# Mutating an antibody Fv against Rhodococcus phenyloxazoline synthase MbtB

Target, MbtB: MSSAPSTVPTRDRIRADVADVLDVPVTEIDDDANLLDEGMDSVRVMALVERWRADGVQVDLVDLVGEPTLDAWFEVTAAR

Starting Fv, numbered sequentially along each chain: VH: QVQLVQSGAEVKKPGASVKVSCKASGYTFTKHSINWVRQAPGQGLEWMGWILPKHGKTNYAQKVQGRVTMTADTSTSTAYMDLRSLRSDDTAVYYCARITRNLSKKNSDDFNVWGQGTTVTVSS VL: DIVMTQTPLSLSVTPGQPASISCKSSQSSEIDDLFTKYYWYLQKPGQPPQLLIYEVSNRFSGVPDRFSGSGSGTDFTLKISRVEAEDVGIYYCMQDVNNRLTFGQGTKVEIK

This is the structural model for those sequences.
């Protein structure tokens, strides 16, 4: 395991992580879907923040809750 | 233009089941959850649960957990609520609804639409 | 269990006078607070509920500006600056916590 977190996640990584915590296929989450309507909750968002911070992504709960879509989360995580 | 149109009134005996339909139009059915809310005569509103039509994922209120099944048919844009083992205190008007957005501006159009309600009467 | 307590449960108002309805939530989770939204609905006789206020203080499209919402934490208020005959009905606060909804018991507003 790397002792240094990665700096920039891919958009596909963000999609996969979100699909994983929601327990749905990644192909079934549209980038513009409201993730709270897809079943996202506080526990799952906390898990994502922890996972992404472990990789060196600068992200907080507040940044994610304000606009809970993959499109917005790509911006917040600076995913490419 | 967004509409939720529900099936007609039902009269049931205790121990029976009822299945209420909710046909959606004027929006992309798979992009929004459908909530079910009931109201017993002279009583307040009681949330029963929601379904995500795209995935079939559900979340039920504790009070009805084990007696309710919510489903969706994406080919007909219709949600269903099936309540089993009916009791007299299940007598209510049952609503399907799209509840308000969660702050996302990209997904904020067409929220807060309620069906007309379906009266279910459970009596011996 | 989360309980949403409304006060008063009934209100009789002279037309043109103000009205105020309070709603208190038993919810007290700090993490869940970020995922908590508060709403106000009006149910007119014989009709489904209609949204007045979403996310504490935002008026829904088409709602007159005589309706306003405010509050913080677990204590929320709906105010009607000048009650009109069309405002008669039952008002509900509603809490959305992690996509689970809880309604208050309702406040019946009548014109006297």
């Amino acid at each position: 395991m790397s002792s240094a977190p990665s700096t920039v996640p891919t958009r596909d990584r963000i999609r996969a992580d979100v699909a994983d915590v929601l327990d749905v296929p990644v192909t079934e989450i549209d980038d513009d879907a409201n993730l709270l309507d897809e079943g996202m909750d506080s526990v799952r968002v906390m898990a994502l923040v922890e996972r992404w911070r472990a990789d060196g992504v600068q992200v907080d709960l507040v940044d994610l809750v304000g606009e809970p879509t993959l499109d917005a989360w790509f911006e917040v995580t600076a995913a490419r | 233009q967004v509409q939720l149109v529900q099936s007609g009134a039902e009269v049931k005996k205790p121990g029976a089941s009822v299945k209420v339909s909710c046909k959606a139009s004027g929006y992309t059915f798979t992009k929004h959850s459908i909530n079910w809310v009931r109201q017993a005569p002279g009583q307040g509103l009681e949330w029963m649960g929601w379904i995500l039509p795209k995935h079939g994922k559900t979340n039920y209120a504790q009070k009805v957990q084990g007696r309710v099944t919510m489903t969706a048919d994406t080919s007909t844009s219709t949600a269903y609520m099936d309540l089993r083992s009916l009791r007299s205190d299940d007598t209510a008007v049952y609503y399907c609804a799209r509840i308000t957005r969660n702050l996302s501006k990209k997904n904020s159009d067409d929220f807060n639409v309620w069906g007309q309600g379906t009266t279910v009467t459970v009596s011996s | 269990d989360i309980v949403m307590t409304q006060t008063p449960l009934s209100l009789s108002v002279t037309p043109g006078q103000p009205a105020s309805i309070s709603c208190k939530s038993s919810q007290s989770s700090e993490i869940d607070d970020l995922f908590t939204k508060y709403y106000w609905y009006l149910q007119k006789p014989g009709q489904p509920p209609q949204l007045l206020i979403y996310e504490v203080s935002n008026r829904f499209s088409g709602v007159p500006d005589r309706f306003s919402g405010s509050g913080s934490g677990t204590d929320f208020t709906l105010k009607i600056s000048r009650v009109e005959a069309e405002d008669v009905g039952i008002y509900y606060c509603m809490q959305d916590v992690n996509n689970r909804l809880t309604f208050g018991q309702g406040t019946k507003v009548e014109i006297k």

All structures and binding outcomes here were predicted, not measured.

## Step 1: heavy K31R + K54R

Heavy K31R + K54R gave a better predicted binder than the starting design and became the parent. Heavy Lys31 had formed a salt bridge with target Asp32, whereas Arg31 bridged both Asp30 and Asp32. Heavy Arg54 kept the lysine's contacts with target Glu28 and Asp30. Arginine's broad guanidinium group probably suited these clustered carboxylates, though neither mutation was tested alone.

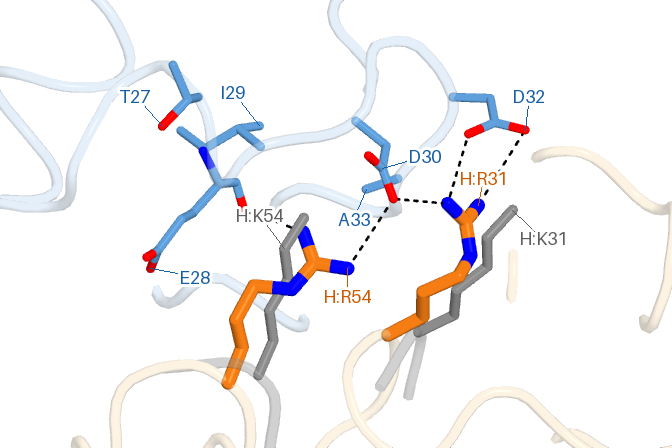
Heavy K31R and K54R (old side chains gray, new orange) near target Glu28, Asp30 and Asp32 (blue). Only one of the repeated predictions is pictured each time, with dashes for its possible hydrogen bonds; the description keeps to bonds found in a majority of the models.

## Step 2: heavy K57W + light L34V

For heavy K57W + light L34V, the prediction was a loss of affinity. Heavy Trp57 traded a hydrogen bond to the target's Asp23 backbone for packing against Leu22, Asp23, Gly39 and Arg44. Light Val34 kept all the leucine's partners, so suspicion fell on losing a lysine beside an acidic surface.

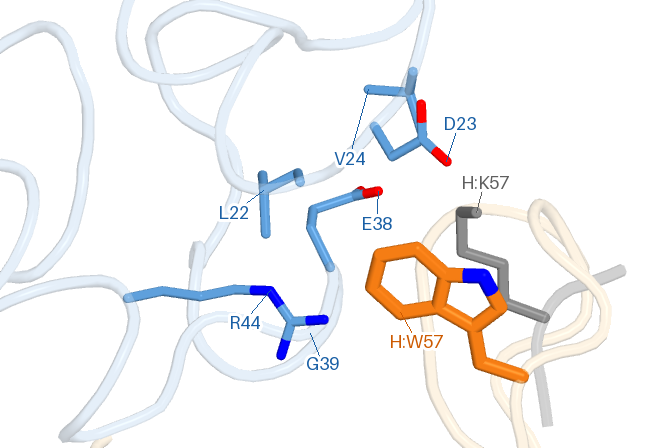
Heavy K57W near target Leu22, Asp23, Gly39 and Arg44.

## Step 3: heavy L52I + light F35Y

Heavy L52I + light F35Y did essentially nothing to predicted binding, and the parent stayed. Heavy Ile52 lay against target Asp37 and Glu38, as leucine had. Light Tyr35 held target Ser42, Val45 and Val65 but released Asp41 and Leu61. Both conservative swaps apparently preserved enough packing.

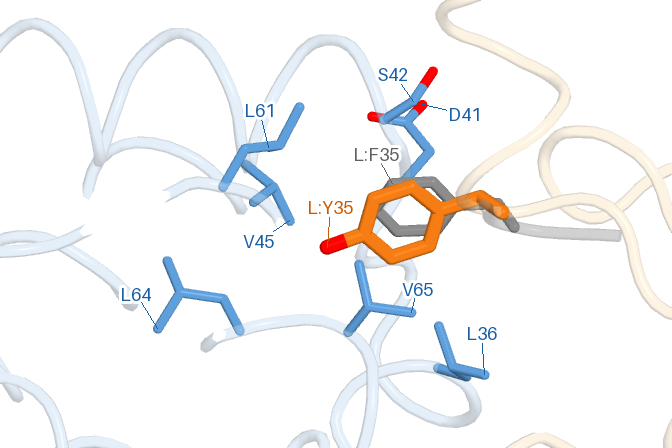
Light F35Y near target Ser42, Val45, Leu61 and Val65.

## Step 4: heavy L52K + H55Y + light I31V

With heavy L52K + H55Y + light I31V, modelled binding strength shrank. Heavy Lys52 gained a hydrogen bond to the target's Asp37 backbone, but heavy Tyr55 lacked histidine's bond to target Glu38. The shorter light Val31 no longer reached target Met46. Either loss could have contributed.

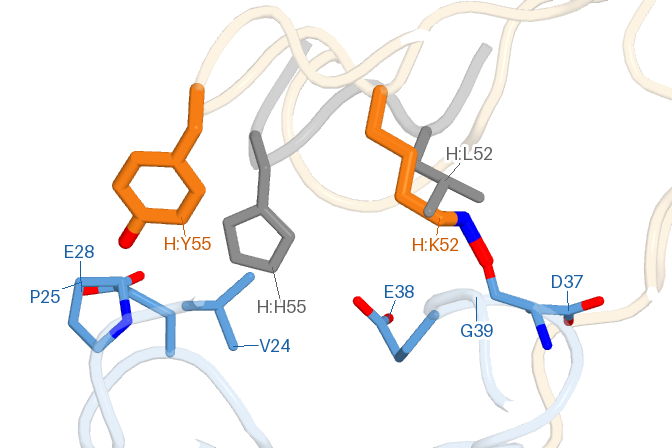
Heavy H55Y and L52K near target Glu28, Asp37 and Glu38.

## Step 5: heavy R31F + H55A + L103I

Carrying heavy R31F + H55A + L103I, the Fv was predicted to bind far more weakly than the parent and could not be placed reliably. In the parent, heavy Arg31 paired with target Asp30 and Asp32, heavy His55 bonded to Glu28 and Glu38, and heavy Leu103 rested on Asn34, Glu67 and Pro68. Removing two polar partners of the acidic patch was a likely cause.

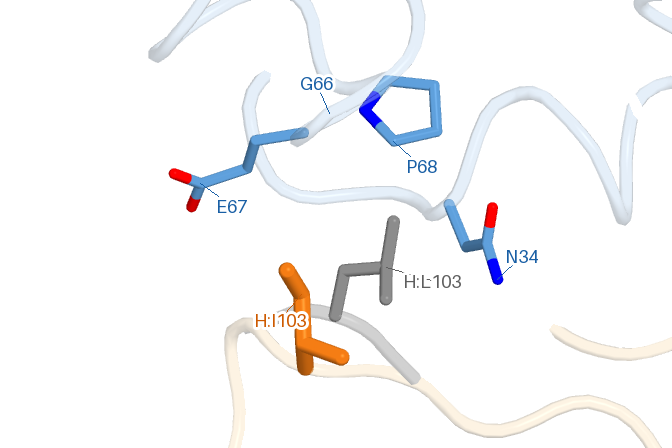
Heavy L103I, overlaid on the parent's pose, near target Asn34, Glu67 and Pro68.

## Step 6: heavy S33V + R101Y

Heavy S33V + R101Y impaired predicted binding. Heavy Ser33 had hydrogen-bonded to target Asp37, which valine, lacking a hydroxyl, merely touched. Heavy Tyr101 only grazed target Asn34, where arginine had made a backbone hydrogen bond. Packing seemed a poor substitute for these polar links.

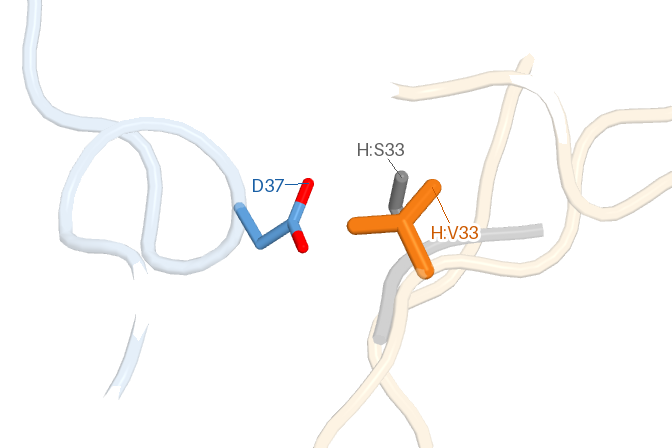
Heavy S33V beside target Asp37.

## Step 7: heavy H32Y + light D32T + N99R

Heavy H32Y + light D32T + N99R made a worse predicted binder than the parent. Each mutation removed a hydrogen bond: heavy Tyr32 to target Asp37, light Thr32 to target Ser42, and light Arg99 to the target's Met40 backbone. Those losses may have added up.

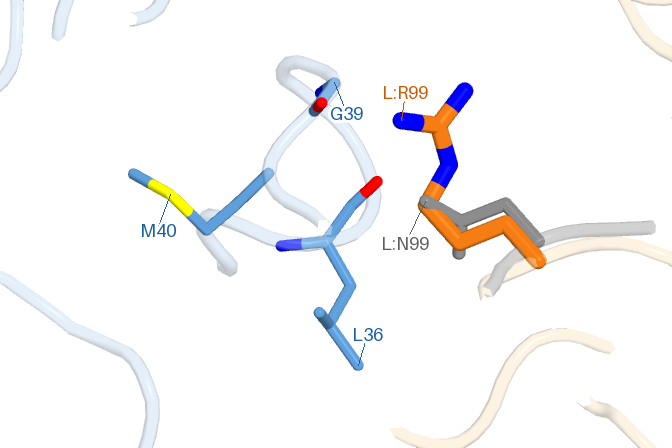
Light N99R near target Leu36, Gly39 and Met40.

## Step 8: heavy N107Y + light V97L

For heavy N107Y + light V97L, the prediction was a gain of affinity, making this variant the parent. Neither position touched the target consistently before or after, and light Leu34 lost contact with target Val62. The contacts did not explain the gain.

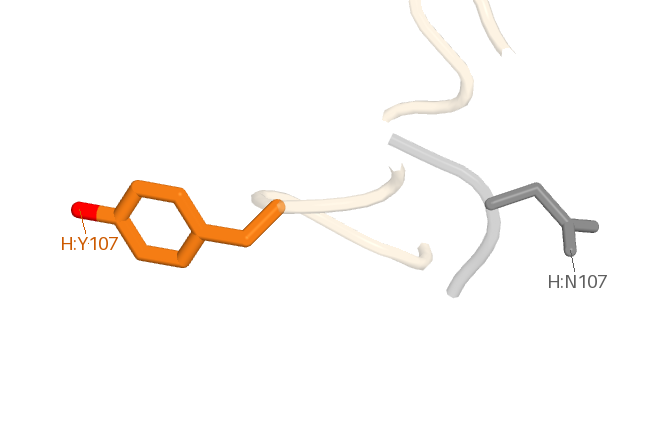
Heavy N107Y, with the previous parent overlaid on the new pose and no target residue close enough to draw.

## Step 9: heavy L52D + L103F + light L34V

Heavy L52D + L103F + light L34V improved computed binding and was carried forward. Heavy Phe103 kept leucine's contacts with target Asn34, Pro68 and Thr69 and added Glu67. Light Val34 shifted from target Leu61 to Val65. Heavy Asp52 replaced leucine's packing with a negative charge near target Glu38, normally an unfavorable pairing. The ring's broader coverage may have outweighed that, but no mutation was isolated.

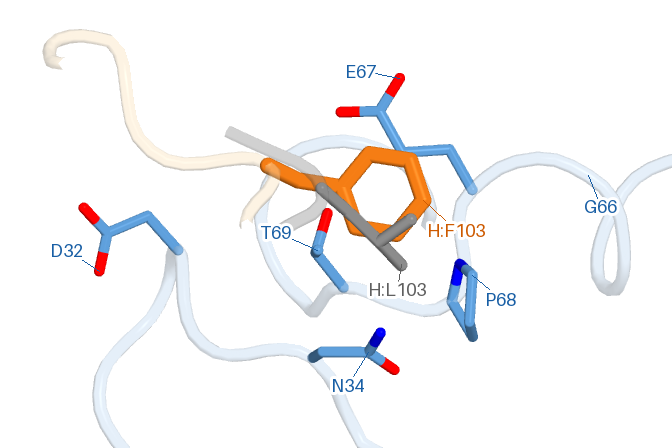
Heavy L103F near target Asn34, Glu67, Pro68 and Thr69.

## Step 10: heavy F103N + S104R + light V34M

With heavy F103N + S104R + light V34M, predicted binding strength fell. Heavy Asn103 only skimmed the loop that phenylalanine had covered, and heavy Arg104 lost serine's hydrogen bond to target Asp32. Light Met34 exchanged target Val65 for Leu61 and Val62, apparently without compensating.

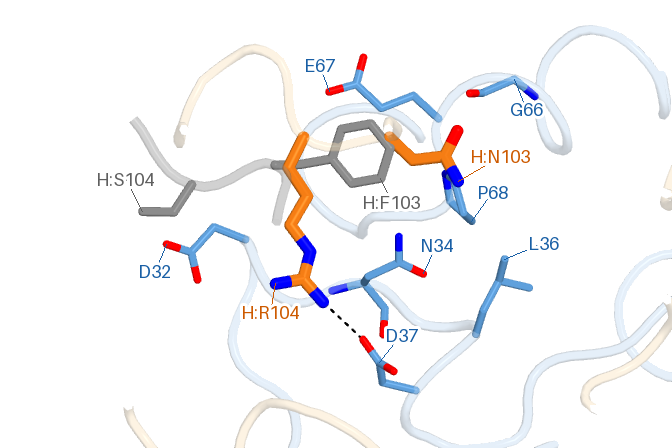
Heavy F103N and S104R near target Asp32, Glu67 and Pro68, with the parent overlaid on the new pose.

## Step 11: heavy H55Y + F103L

With heavy H55Y + F103L, the modelled interaction was far weaker than the parent's, and no dependable complex emerged. The mutations removed the histidine bonded to target Glu28 and Glu38 and the ring over target Pro68. Leucine had served at heavy 103 in earlier parents, which hinted at tyrosine, or the combination, as the problem.

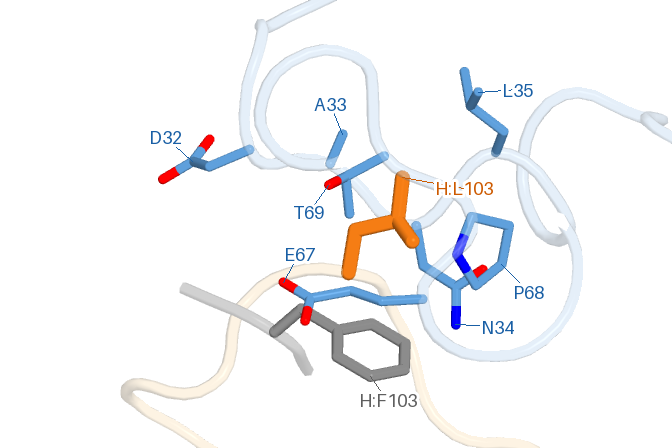
Heavy F103L, overlaid on the parent's pose, near target Asn34, Pro68 and Thr69.

## Step 12: heavy R31Q + light F35R

Heavy R31Q + light F35R severely impaired predicted binding, leaving the pose uncertain. Neutral heavy Gln31 could not replace the salt bridges to target Asp30 and Asp32. Light Arg35 put a charge where phenylalanine had met target Val45, Leu61 and Val65. Both were plausible mismatches.

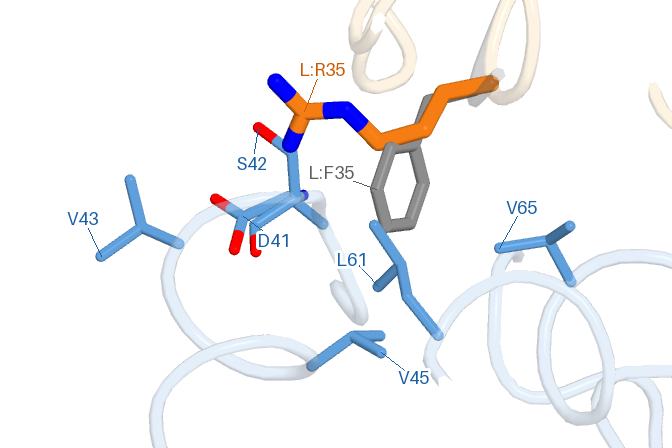
Light F35R, overlaid on the parent's pose, near target Val45, Leu61 and Val65.

## Step 13: heavy T100N + light N98L

Heavy T100N + light N98L gave a far worse predicted binder, with no trustworthy placement. In the parent, heavy Thr100 hydrogen-bonded to target Asp37, and light Asn98 to both the backbone and side chain of target Ser42. Leucine's side chain cannot form such bonds, and asparagine may have fitted threonine's site poorly.

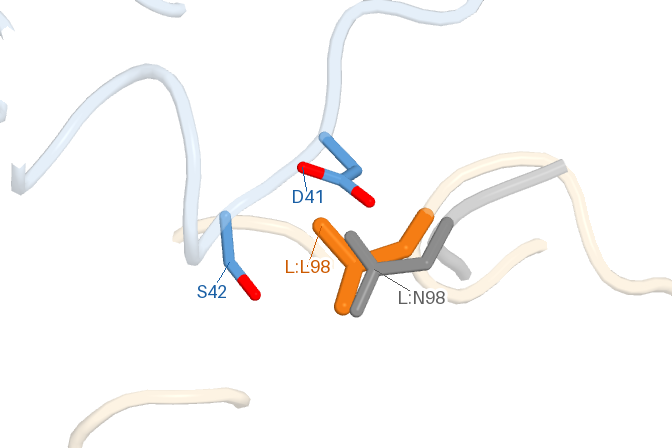
Light N98L, overlaid on the parent's pose, near target Asp41 and Ser42.

## Step 14: heavy F103N + light F35V

For heavy F103N + light F35V, the prediction was a large loss of affinity. Heavy Asn103 retained only target Pro68, while light Val35 lost target Val45 and Leu61. The smaller side chains probably could not cover the surfaces that the two rings had buried.

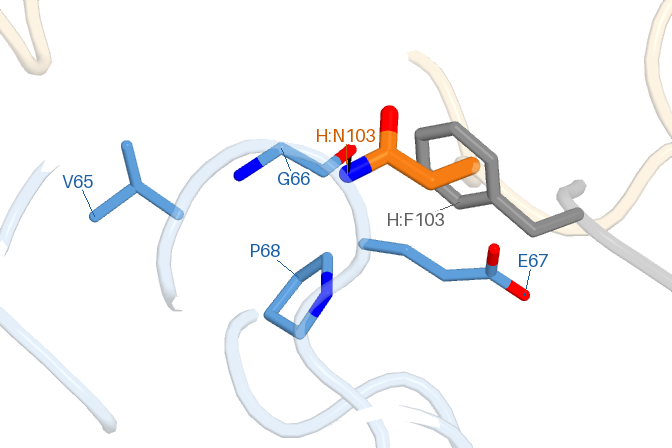
Heavy F103N near target Glu67 and Pro68, with the parent overlaid on the new pose.

## Step 15: heavy W50R + T100L + light N98H

Heavy W50R + T100L + light N98H sharply reduced predicted binding. Heavy Arg50 bonded to the target's Asp37 backbone but gave up tryptophan's packing on Asp37 and Gly39. Heavy Leu100 lost threonine's hold on target Asp37, and light His98 lost the backbone bond to target Ser42. A new salt bridge from heavy Arg101 to target Asp37 seemed insufficient to offset these losses.

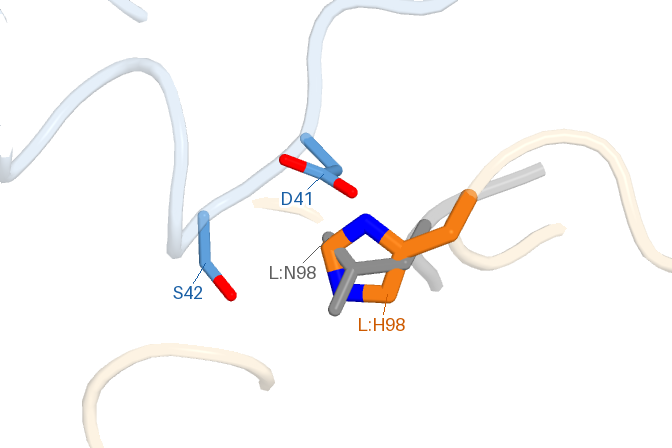
Light N98H near target Asp41 and Ser42.

## The resulting design

The best design came from step 9 and was predicted to bind far better than the start. It carried heavy K31R + L52D + K54R + L103F + N107Y and light L34V + V97L.

Final Fv: VH: QVQLVQSGAEVKKPGASVKVSCKASGYTFTRHSINWVRQAPGQGLEWMGWIDPRHGKTNYAQKVQGRVTMTADTSTSTAYMDLRSLRSDDTAVYYCARITRNFSKKYSDDFNVWGQGTTVTVSS VL: DIVMTQTPLSLSVTPGQPASISCKSSQSSEIDDVFTKYYWYLQKPGQPPQLLIYEVSNRFSGVPDRFSGSGSGTDFTLKISRVEAEDVGIYYCMQDLNNRLTFGQGTKVEIK

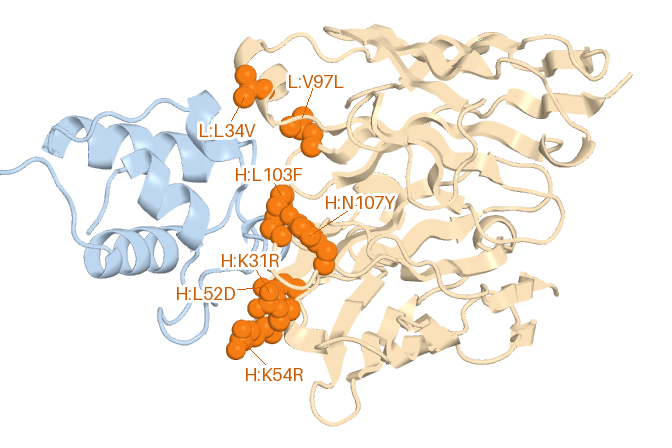
The final complex, with the target pale blue, the Fv pale orange and mutated side chains as orange spheres.

## What this target wants from a binder

The predictions favored positive charges and hydrogen-bond donors along the target's acidic stretch. Arginines at heavy 31 and 54 faced target Glu28, Asp30 and Asp32, and heavy His55 bonded to Glu28 and Glu38. Small hydroxyl side chains at heavy 33, 100 and 104 engaged target Asp37 or Asp32. Nearby, asparagines at light 98 and 99 held the target's Ser42 and Met40 backbone.

They also favored aromatic packing: light Phe35 on target Val45, Leu61 and Val65, heavy Phe103 on target Asn34 and the Pro68 loop, and heavy Trp50 on target Asp37 and Gly39.

The changes they disfavored included replacing those rings with small or charged residues, neutralizing heavy Arg31, and swapping hydrogen-bonding side chains for nonpolar or bulkier ones. Because mutations always came in groups, each single-position preference remains an inference.